# Substitutions in a minibinder against an FMN reductase-like protein

The target was an NADPH-dependent FMN reductase-like domain-containing protein from Actinomycetota, possibly just one domain of it: MYPFWPIWNAQGRSARFPSVKLVSITAGAAQPSSSRRLGDLLAQSTRAALADRGCSADVEHVELHTLAGDLATALTQRQVSDALGQAQEAVLSADGVIAVTPVYNGSYSGLFKLFFDALDPRALIGRPMLLGATGGSPRHSLMVEHAMLPLFSFLKADVSPLAVFAATADWVDTAELDFRIARAADAFALRMTQARPLKELPEAAVPSYDDLLHG

The starting design was a 67-residue minibinder: SPFNLTPDSSPEEIRDFYDYLIFMLERLLYKLFQADIAAGGKDKKIRALIRITQRLIAIAEKAKAAV

Here is the predicted structure of the unmutated complex.
């Protein structure tokens, strides 16, 4: 069996791909969480779309249920724990933010709102965002338009045009959901790359689709 | 060859290899997503390749983190 790395570019071991940072914020409280599952799928599809555009991406996942007490303390006592501070710093340093909430009472969850209430109100100005939501019924899909968009518009985020809502039934046969995820992630990746310099990756370092399938 | 990993390779060289591998697998994953869309989600081989590729990425990320 021949090793792969003789095909890897001849420019040296220190060659690095342009890299961006994604933060995936999910507000689901259930274990397992549909919001976390959707956030993971959005992040992975976004990473794949960025890689096709010559950018690698590191993803940091922030599960807000682990910060519930920290958020309450930050808002009532102005005391930011190390864990909450790290999540806030991840947003401040992110090139793109994926934010997913369950639908609770026709709106985003309380944990979702608490995180953004605890965040510097300027943290999202011009920051590319991809929005997602999960719920029991597809009739709640308008929650994104009625609650999430006004929130992030007020915060002046650069909200990507294709949000994803996943109803419970969408998880039974995911082909249609997967299509919406792929479209949304592709639009979001494009938006992210328009705010950064173009690809610096050597072309010869990247094997083709055919090379990987025939290998 | 500048990308020849040995037992004596530095942690940075090993992380660079995993970064390259992950990047290439993610490019493959994107093309598989496009093929899956074109097949209307009905090609079981494409969907299996997606899951295998996702698993390989997760394994490579875990291996990188352990360096």
């Amino acid at each position: 069996m021949y090793p792969f790395w003789p095909i890897w570019n001849a420019q040296g071991r220190s060659a690095r791909f342009p890299s961006v940072k994604l933060v995936s914020i999910t507000a689901g409280a259930a274990q397992p969480s549909s919001s976390r599952r959707l956030g993971d799928l959005l992040a992975q599809s976004t990473r794949a779309a960025l890689a096709d555009r010559g950018c690698s991406a590191d993803v940091e996942h922030v599960e807000l249920h682990t910060l519930a007490g920290d958020l309450a303390t930050a808002l009532t006592q102005r005391q930011v724990s190390d864990a909450l501070g790290q999540a806030q710093e991840a947003v401040l340093s992110a090139d793109g933010v994926i934010a997913v909430t369950p639908v609770y009472n026709g709106s985003y969850s309380g944990l979702f709102k608490l995180f953004f209430d605890a965040l510097d109100p300027r943290a999202l100005i011009g920051r590319p965002m991809l929005l997602g939501a999960t719920g029991g019924s597809p009739r709640h899909s308008l929650m994104v338009e009625h609650a999430m968009l006004p929130l992030f518009s007020f915060l002046k985020a650069d909200v990507s045009p294709l949000a994803v809502f996943a109803a419970t039934a969408d998880w039974v046969d995911t082909a249609e959901l997967d299509f919406r995820i792929a479209r949304a992630a592709d639009a979001f990746a494009l938006r992210m790359t328009q705010a950064r310099p173009l690809k610096e990756l050597p072309e010869a370092a990247v094997p083709s689709y055919d090379d990987l399938l025939h290998g | 060859s500048p990308f020849n990993l040995t037992p004596d390779s530095s942690p940075e060289e090993i992380r660079d290899f995993y970064d390259y591998l992950i990047f290439m697998l993610e490019r493959l994953l994107y093309k598989l997503f496009q093929a899956d869309i074109a097949a209307g989600g009905k090609d079981k081989k494409i969907r299996a390749l997606i899951r295998i590729t996702q698993r390989l990425i997760a394994i490579a990320e875990k291996a990188k983190a352990a360096v």

The site centered on a target helical stretch from Gln44 to Asp52, where Ala48, Ala49 and Ala51 offered a low, nonpolar surface among polar side chains. Nearby lay the target's Gly54 to Ser56, loop residues including Trp8 and Phe17, and a second helical stretch from Thr174 to Asp186. The binder's first helix supplied most of the contacts, and its second added polar ones. All structures and effects described here came from comparing computer predictions, and none was measured. Each design was made from the best so far, called the incumbent, and judged against it.

1. The first design combined E26F and K31R in the binder's first helix, where Glu26 had formed a salt bridge with target Arg47, and Lys31 another with target Asp52. Its predicted binding was judged far worse than the incumbent's. The model could not place it reliably on the target, so there were no contacts to explain the drop. The starting design stayed.

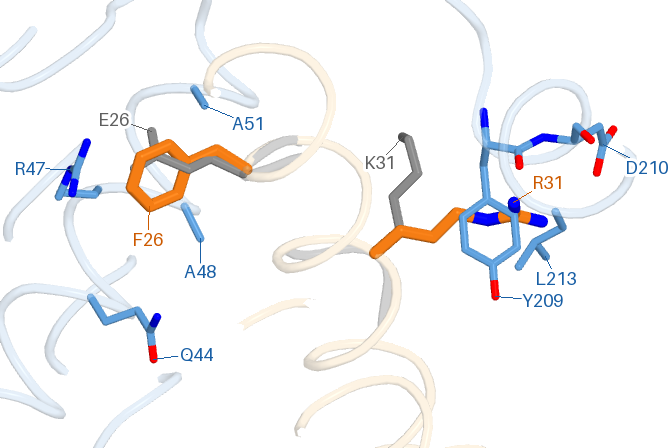
E26F and K31R overlaid on the earlier pose near target Arg47, Ala48 and Ala51, with old side chains in gray, new ones in orange and target residues in blue. Throughout, dashed lines are the polar contacts of just the one model drawn; the text goes by what most predictions agree on, which may be fewer bonds.

2. Next came I22Y and R27K. Binder Ile22 had grazed target Arg47, while Arg27 had rested on target Ala51. The pair appeared to impair predicted binding severely and was discarded. Again no dependable pose emerged, leaving it unclear whether the bulky tyrosine or the shorter lysine was responsible.

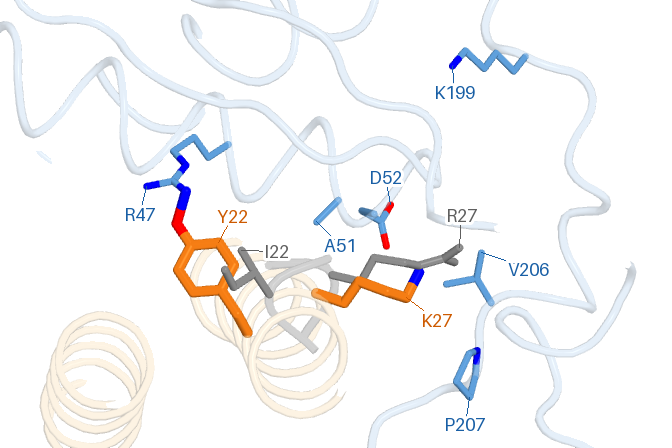
I22Y and R27K, shown with target Arg47, Ala51 and Asp52.

3. K31R was then paired with F33M. Besides the bridge from Lys31 to target Asp52, this involved Phe33, which had lain against target Ser45 and Ala48. With both in place, the binder plausibly bound better in the model, and this design became the incumbent. Met33 kept the Ser45 contact, while Arg31 found no stable partner. The pose shifted, bringing binder Arg47 against target Ala175 and breaking the bridges from binder Asp16 and Asp19 to target Arg16. A flexible methionine may have let the helix settle better than a rigid ring did, though this comparison could not separate the two substitutions.

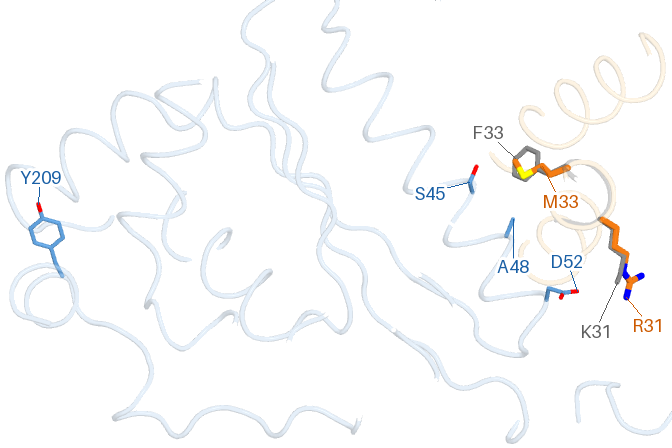
K31R and F33M, shown with target Ser45, Ala48 and Asp52.

4. E26F was tested alone on the new incumbent, removing the glutamate that had packed and paired with target Arg47. Predicted affinity increased, and the substitution was kept. Phe26 spread across target Gln44, Arg47 and Ala48, and a shift in pose brought Met33 against target Ala182. Covering an alanine and the carbon stems of two long side chains was probably worth more than an exposed salt bridge. This design differed from design 1 only by F33M, so the methionine mattered greatly in this background.

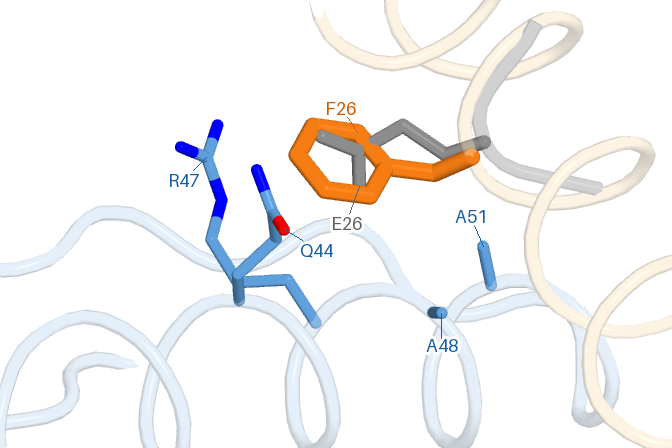
E26F, with the old binder overlaid on the new pose, beside target Gln44, Arg47, Ala48 and Ala51.

5. E13Q and R47N altered one residue in each binder helix. Glu13 had touched target Trp8, and binder Arg47 had packed against target Ala175 while bridging to Asp178. Predicted binding was judged much worse, and the pair was dropped. Neither new residue held a lasting contact. Asparagine lacks arginine's reach and charge, which made the lost bridge a likely cause, although E13Q could have contributed.

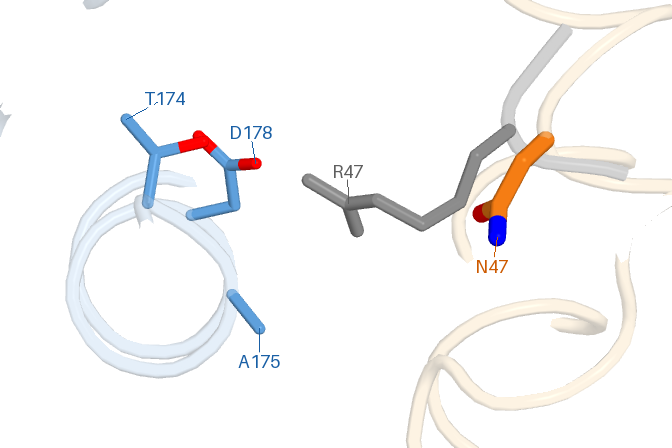
R47N, shown with target Thr174, Ala175 and Asp178.

6. R27M and G41M introduced two methionines. Binder Arg27 had contacted target Ala51 and Leu212, and Gly41, in the loop between the helices, had just brushed target Ala175. The pair appeared to weaken modelled binding sharply and was rejected. The binder took a different pose, with Met27 on target Leu149, Pro150 and Ser153, and Met41 making no steady contact. Losing the arginine may have let a more hydrophobic helix stray to another patch, but the loop change was not ruled out.

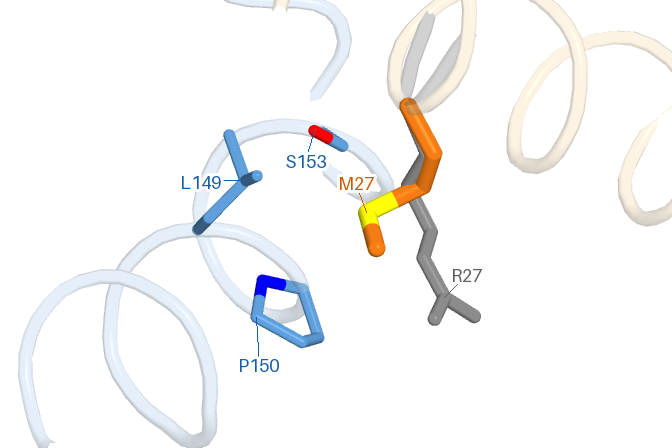
R27M, with the old binder overlaid on the new pose, beside target Leu149, Pro150 and Ser153.

7. D16E and A39K followed. Binder Asp16 had leaned on target Trp8 and hydrogen-bonded to Ser14, whereas Ala39 had no regular partner. The resulting binder plausibly bound better, according to the prediction, and became the incumbent. Glu16 only skimmed target Asn9, Lys39 made no steady contact, and binder Tyr20 left target Phe17 as the pose shifted. These contacts did not explain the gain, and neither substitution could be credited alone.

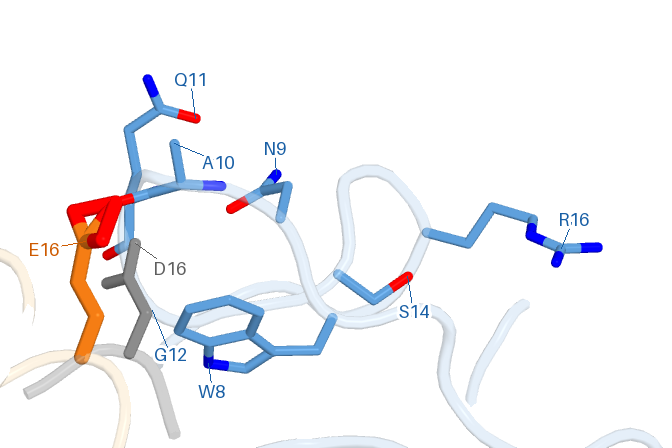
D16E, shown with target Trp8, Asn9, Ser14 and Arg16.

8. I22S placed a small polar residue where binder Ile22 had made only glancing contact with target Arg47. Predicted affinity fell steeply, and the incumbent stood. No reliable pose was found. Since tyrosine here had also been part of a large loss, isoleucine may have supported the binder's own packing in a way that neither replacement could.

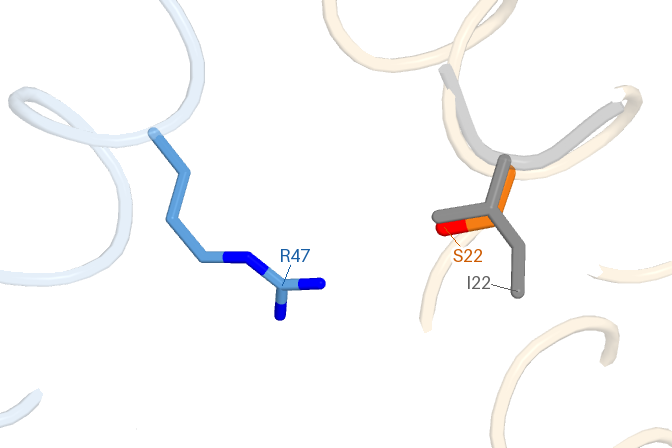
I22S overlaid on the earlier pose, beside target Arg47.

9. L29Q exchanged the binder leucine that had packed against target Gln44 and Ala48 for a polar residue of similar size. Its predicted binding was judged far poorer, so Leu29 stayed. Gln29 barely reached either partner, although the shifted pose put binder Tyr20 on target Trp5. An alanine side chain offers an amide no hydrogen bond, so this spot probably needed leucine's close nonpolar fit.

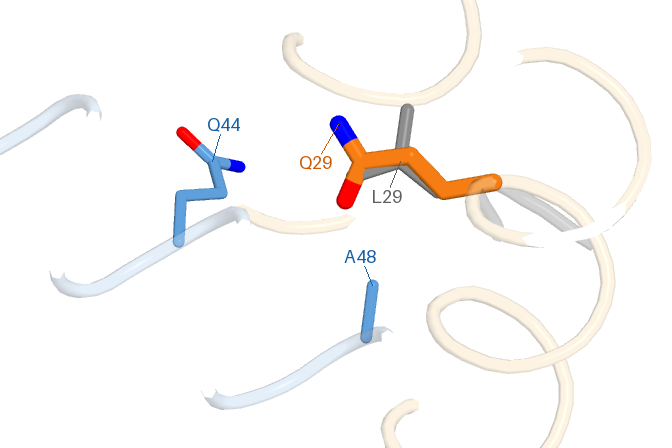
L29Q, shown with target Gln44 and Ala48.

10. M33I was combined with R51E. Binder Met33 had sat against target Ser45, and Arg51, in the second helix, had made no persistent contact. The pair appeared to have little effect on predicted binding and was not adopted. Ile33 lightly touched target Ser45, Ala48 and Ala182, while Glu51 remained unengaged. Unless the two effects cancelled, position 33 accepted either aliphatic side chain.

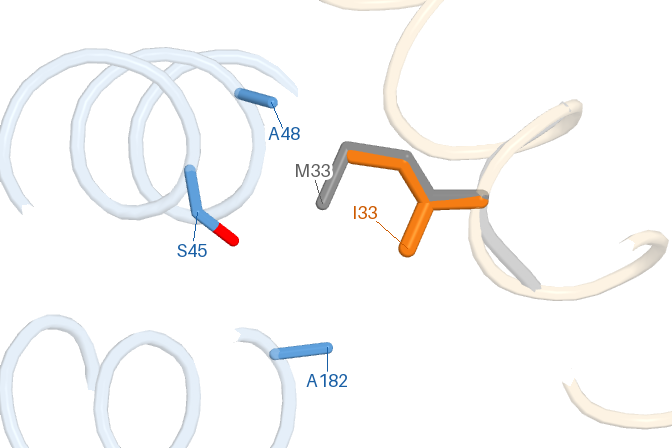
M33I, with the old binder overlaid on the new pose, beside target Ser45, Ala48 and Ala182.

11. Y20R and L29M changed binder Tyr20, by then without a steady partner, and Leu29, which had covered target Gln44 and Ala48. In the model this binder plausibly bound worse, and it was set aside. Arg20 reached target Trp8 and Ser14 but came near the like charge of target Arg13. Met29 held only Gln44, and the pose shifted, costing binder Gln54 its hydrogen bond to that residue. Repulsion, poorer coverage of Ala48 or both may have been responsible.

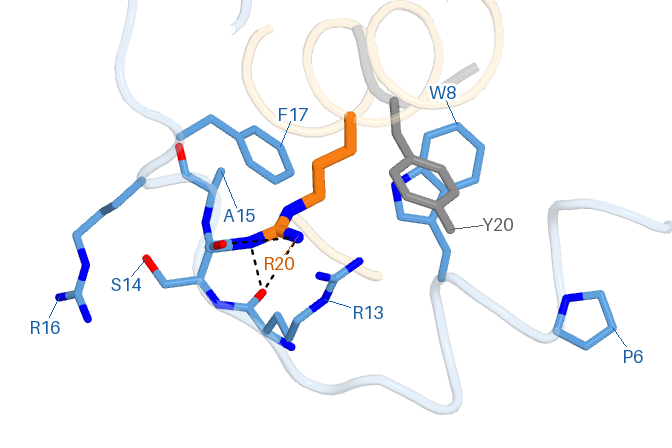
Y20R, shown with target Trp8, Arg13 and Ser14.

12. R27I and Y30R altered the middle of the first helix. Binder Arg27 had rested on target Ala51, and Tyr30 had covered target Ala48, Ala49, Asp52 and Asp186, hydrogen-bonding to the last. Predicted affinity decreased greatly, and neither was kept. Ile27 still met Ala51, and Arg30 formed salt bridges with both aspartates, but the shifted pose put binder Asp36 near the like-charged target Asp178. The new bridges may have been a poor trade for a ring lying on the alanines, although the loss of Arg27 could equally have been the cause.

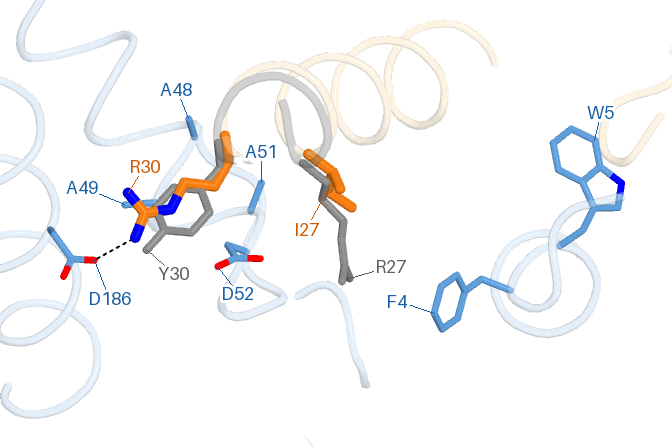
R27I and Y30R, shown with target Ala48, Ala49, Ala51, Asp52 and Asp186.

13. F17M replaced a phenylalanine in the binder's first helix that had made no consistent target contact. Predicted binding was judged about equivalent, and the incumbent was retained. The pose shifted, but Met17 was likewise unengaged, suggesting that the interface depended little on this side chain.

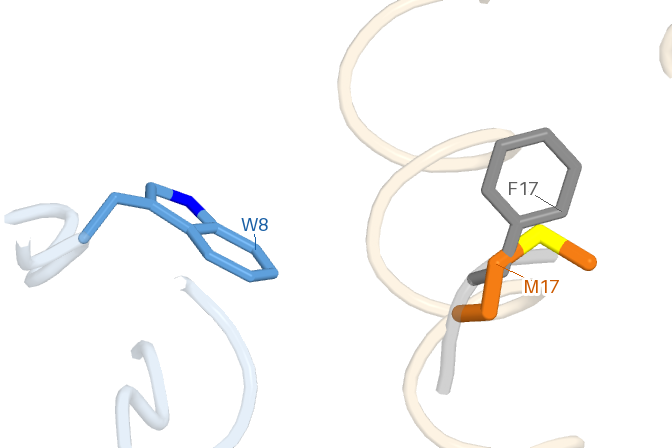
F17M, shown with target Trp8.

14. E61I removed the second-helix glutamate that had formed a salt bridge with target Arg47. It appeared to impair predicted binding greatly and was discarded. Ile61 scarcely touched the arginine, and the pose moved. With Glu26 already replaced, Glu61 had been that arginine's remaining acidic partner on the binder, which probably made its charge hard to spare.

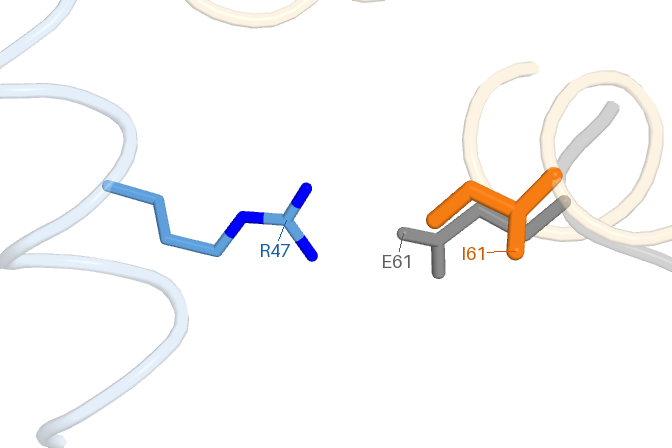
E61I, shown with target Arg47.

15. I37Y and G41R enlarged two residues around the end of the first helix. Binder Ile37 had packed against target Phe179, and Gly41 had grazed Ala175 and Phe179. This binder plausibly bound worse in the prediction and was not carried forward. Tyr37 contacted target Phe179 and Ala182, and Arg41 packed on Ala175 and hydrogen-bonded to its backbone, but Met33 lost target Ser45. The added bulk may have disturbed neighboring packing or strained the loop.

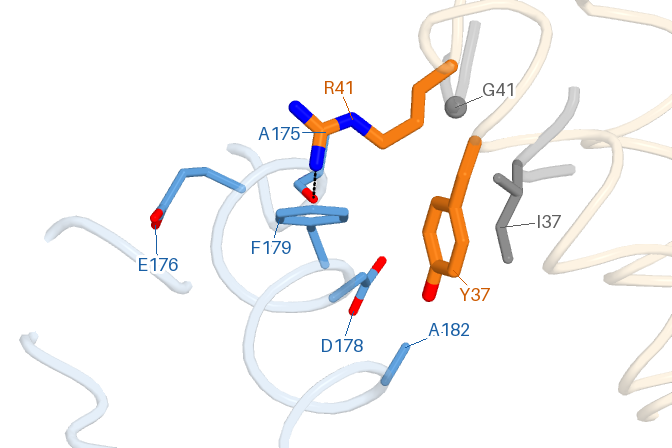
I37Y and G41R, shown with target Ala175, Phe179 and Ala182.

16. F26A came with G40L. Binder Phe26 had spanned target Gln44, Arg47 and Ala48, while the loop residue Gly40 had lightly met target Phe179. Predicted affinity decreased, and the incumbent remained. Ala26 touched only Arg47, and Leu40 held no contact. In the shifted pose, binder Tyr30 lost its packing on target Asp186, and binder Asp19 approached the like-charged target Asp58. The decline fitted the value of a broad ring seen in design 4, though losing the glycine may also have hurt.

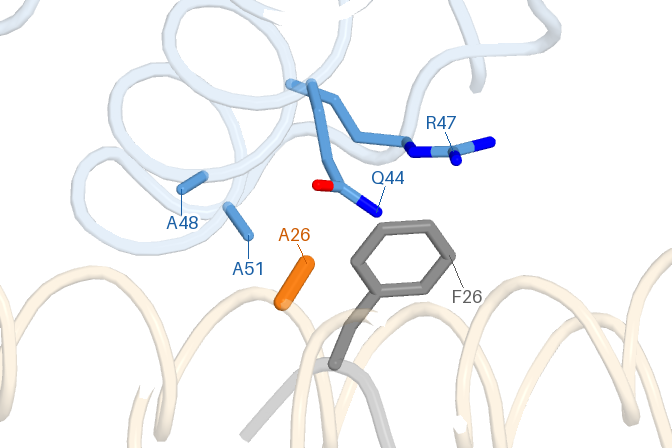
F26A, shown with target Gln44, Arg47, Ala48 and Ala51.

17. R27M and R31M replaced two binder arginines, of which Arg27 had contacted target Ala51 and Arg31 had lacked a steady partner. Predicted binding was judged far worse, and the pair was rejected. The model gave no trustworthy pose. Every replacement of Arg27, whether lysine, isoleucine or methionine, had accompanied a large loss. This suggested a need for arginine itself, but none was tested alone, and the Ala51 contact did not explain it.

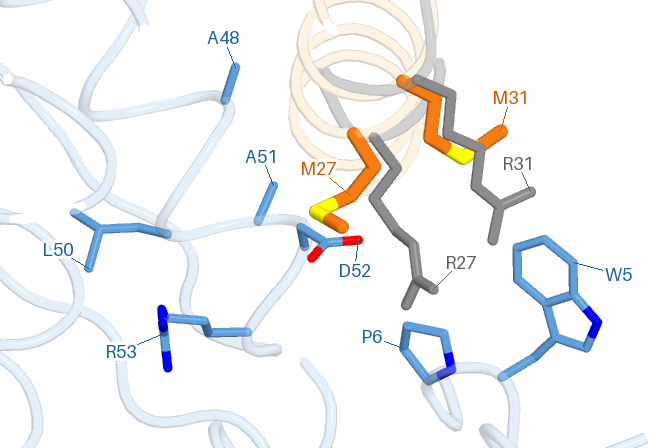
R27M and R31M overlaid on the earlier pose, near target Ala51, Asp52 and Arg53.

The best overall was design 7, carrying D16E, E26F, K31R, F33M and A39K. It had a confidently modelled interface and was predicted to bind far better than the start: SPFNLTPDSSPEEIREFYDYLIFMLFRLLYRLMQADIAKGGKDKKIRALIRITQRLIAIAEKAKAAV

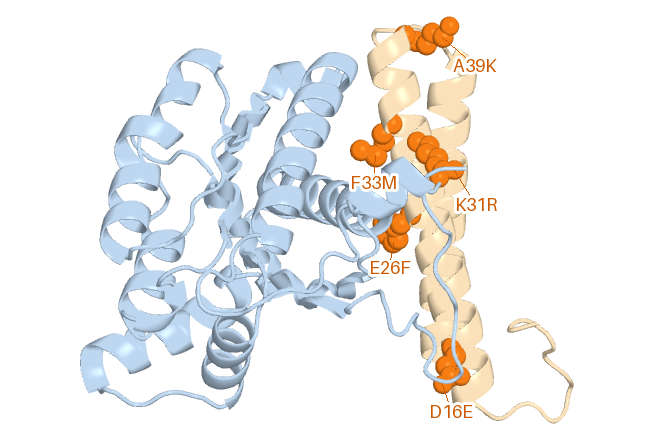
The whole final complex, with the target in pale blue, the binder in pale orange and side chains that differ from the start as orange spheres.

For this target, the predictions favored a helix laying nonpolar side chains over the alanine-rich surface. The clearest preferences were phenylalanine at binder position 26, across target Gln44, Arg47 and Ala48, and leucine at 29 beside it. Methionine, or perhaps isoleucine, suited position 33 near target Ser45. Binder Tyr30 covered the target's Ala48 and Ala49 and hydrogen-bonded to Asp186, while Ile37 met target Phe179. Binder Phe23, never varied, lay against target Phe17, Ala51 and Gly54 to Ser56.

Around this patch, the predictions favored polar partners from the second helix. An acid at binder position 61 for target Arg47 had the firmest support, followed by binder Arg47 for target Asp178. Binder Gln54, also never varied, hydrogen-bonded to target Gln44. The predictions argued for keeping binder Ile22 and probably Arg27, despite their modest contacts, and against a polar residue at 29. Less certainly, because those substitutions came in pairs, they also disfavored bulky replacements for the loop glycines 40 and 41, and placing like charges near the target's own.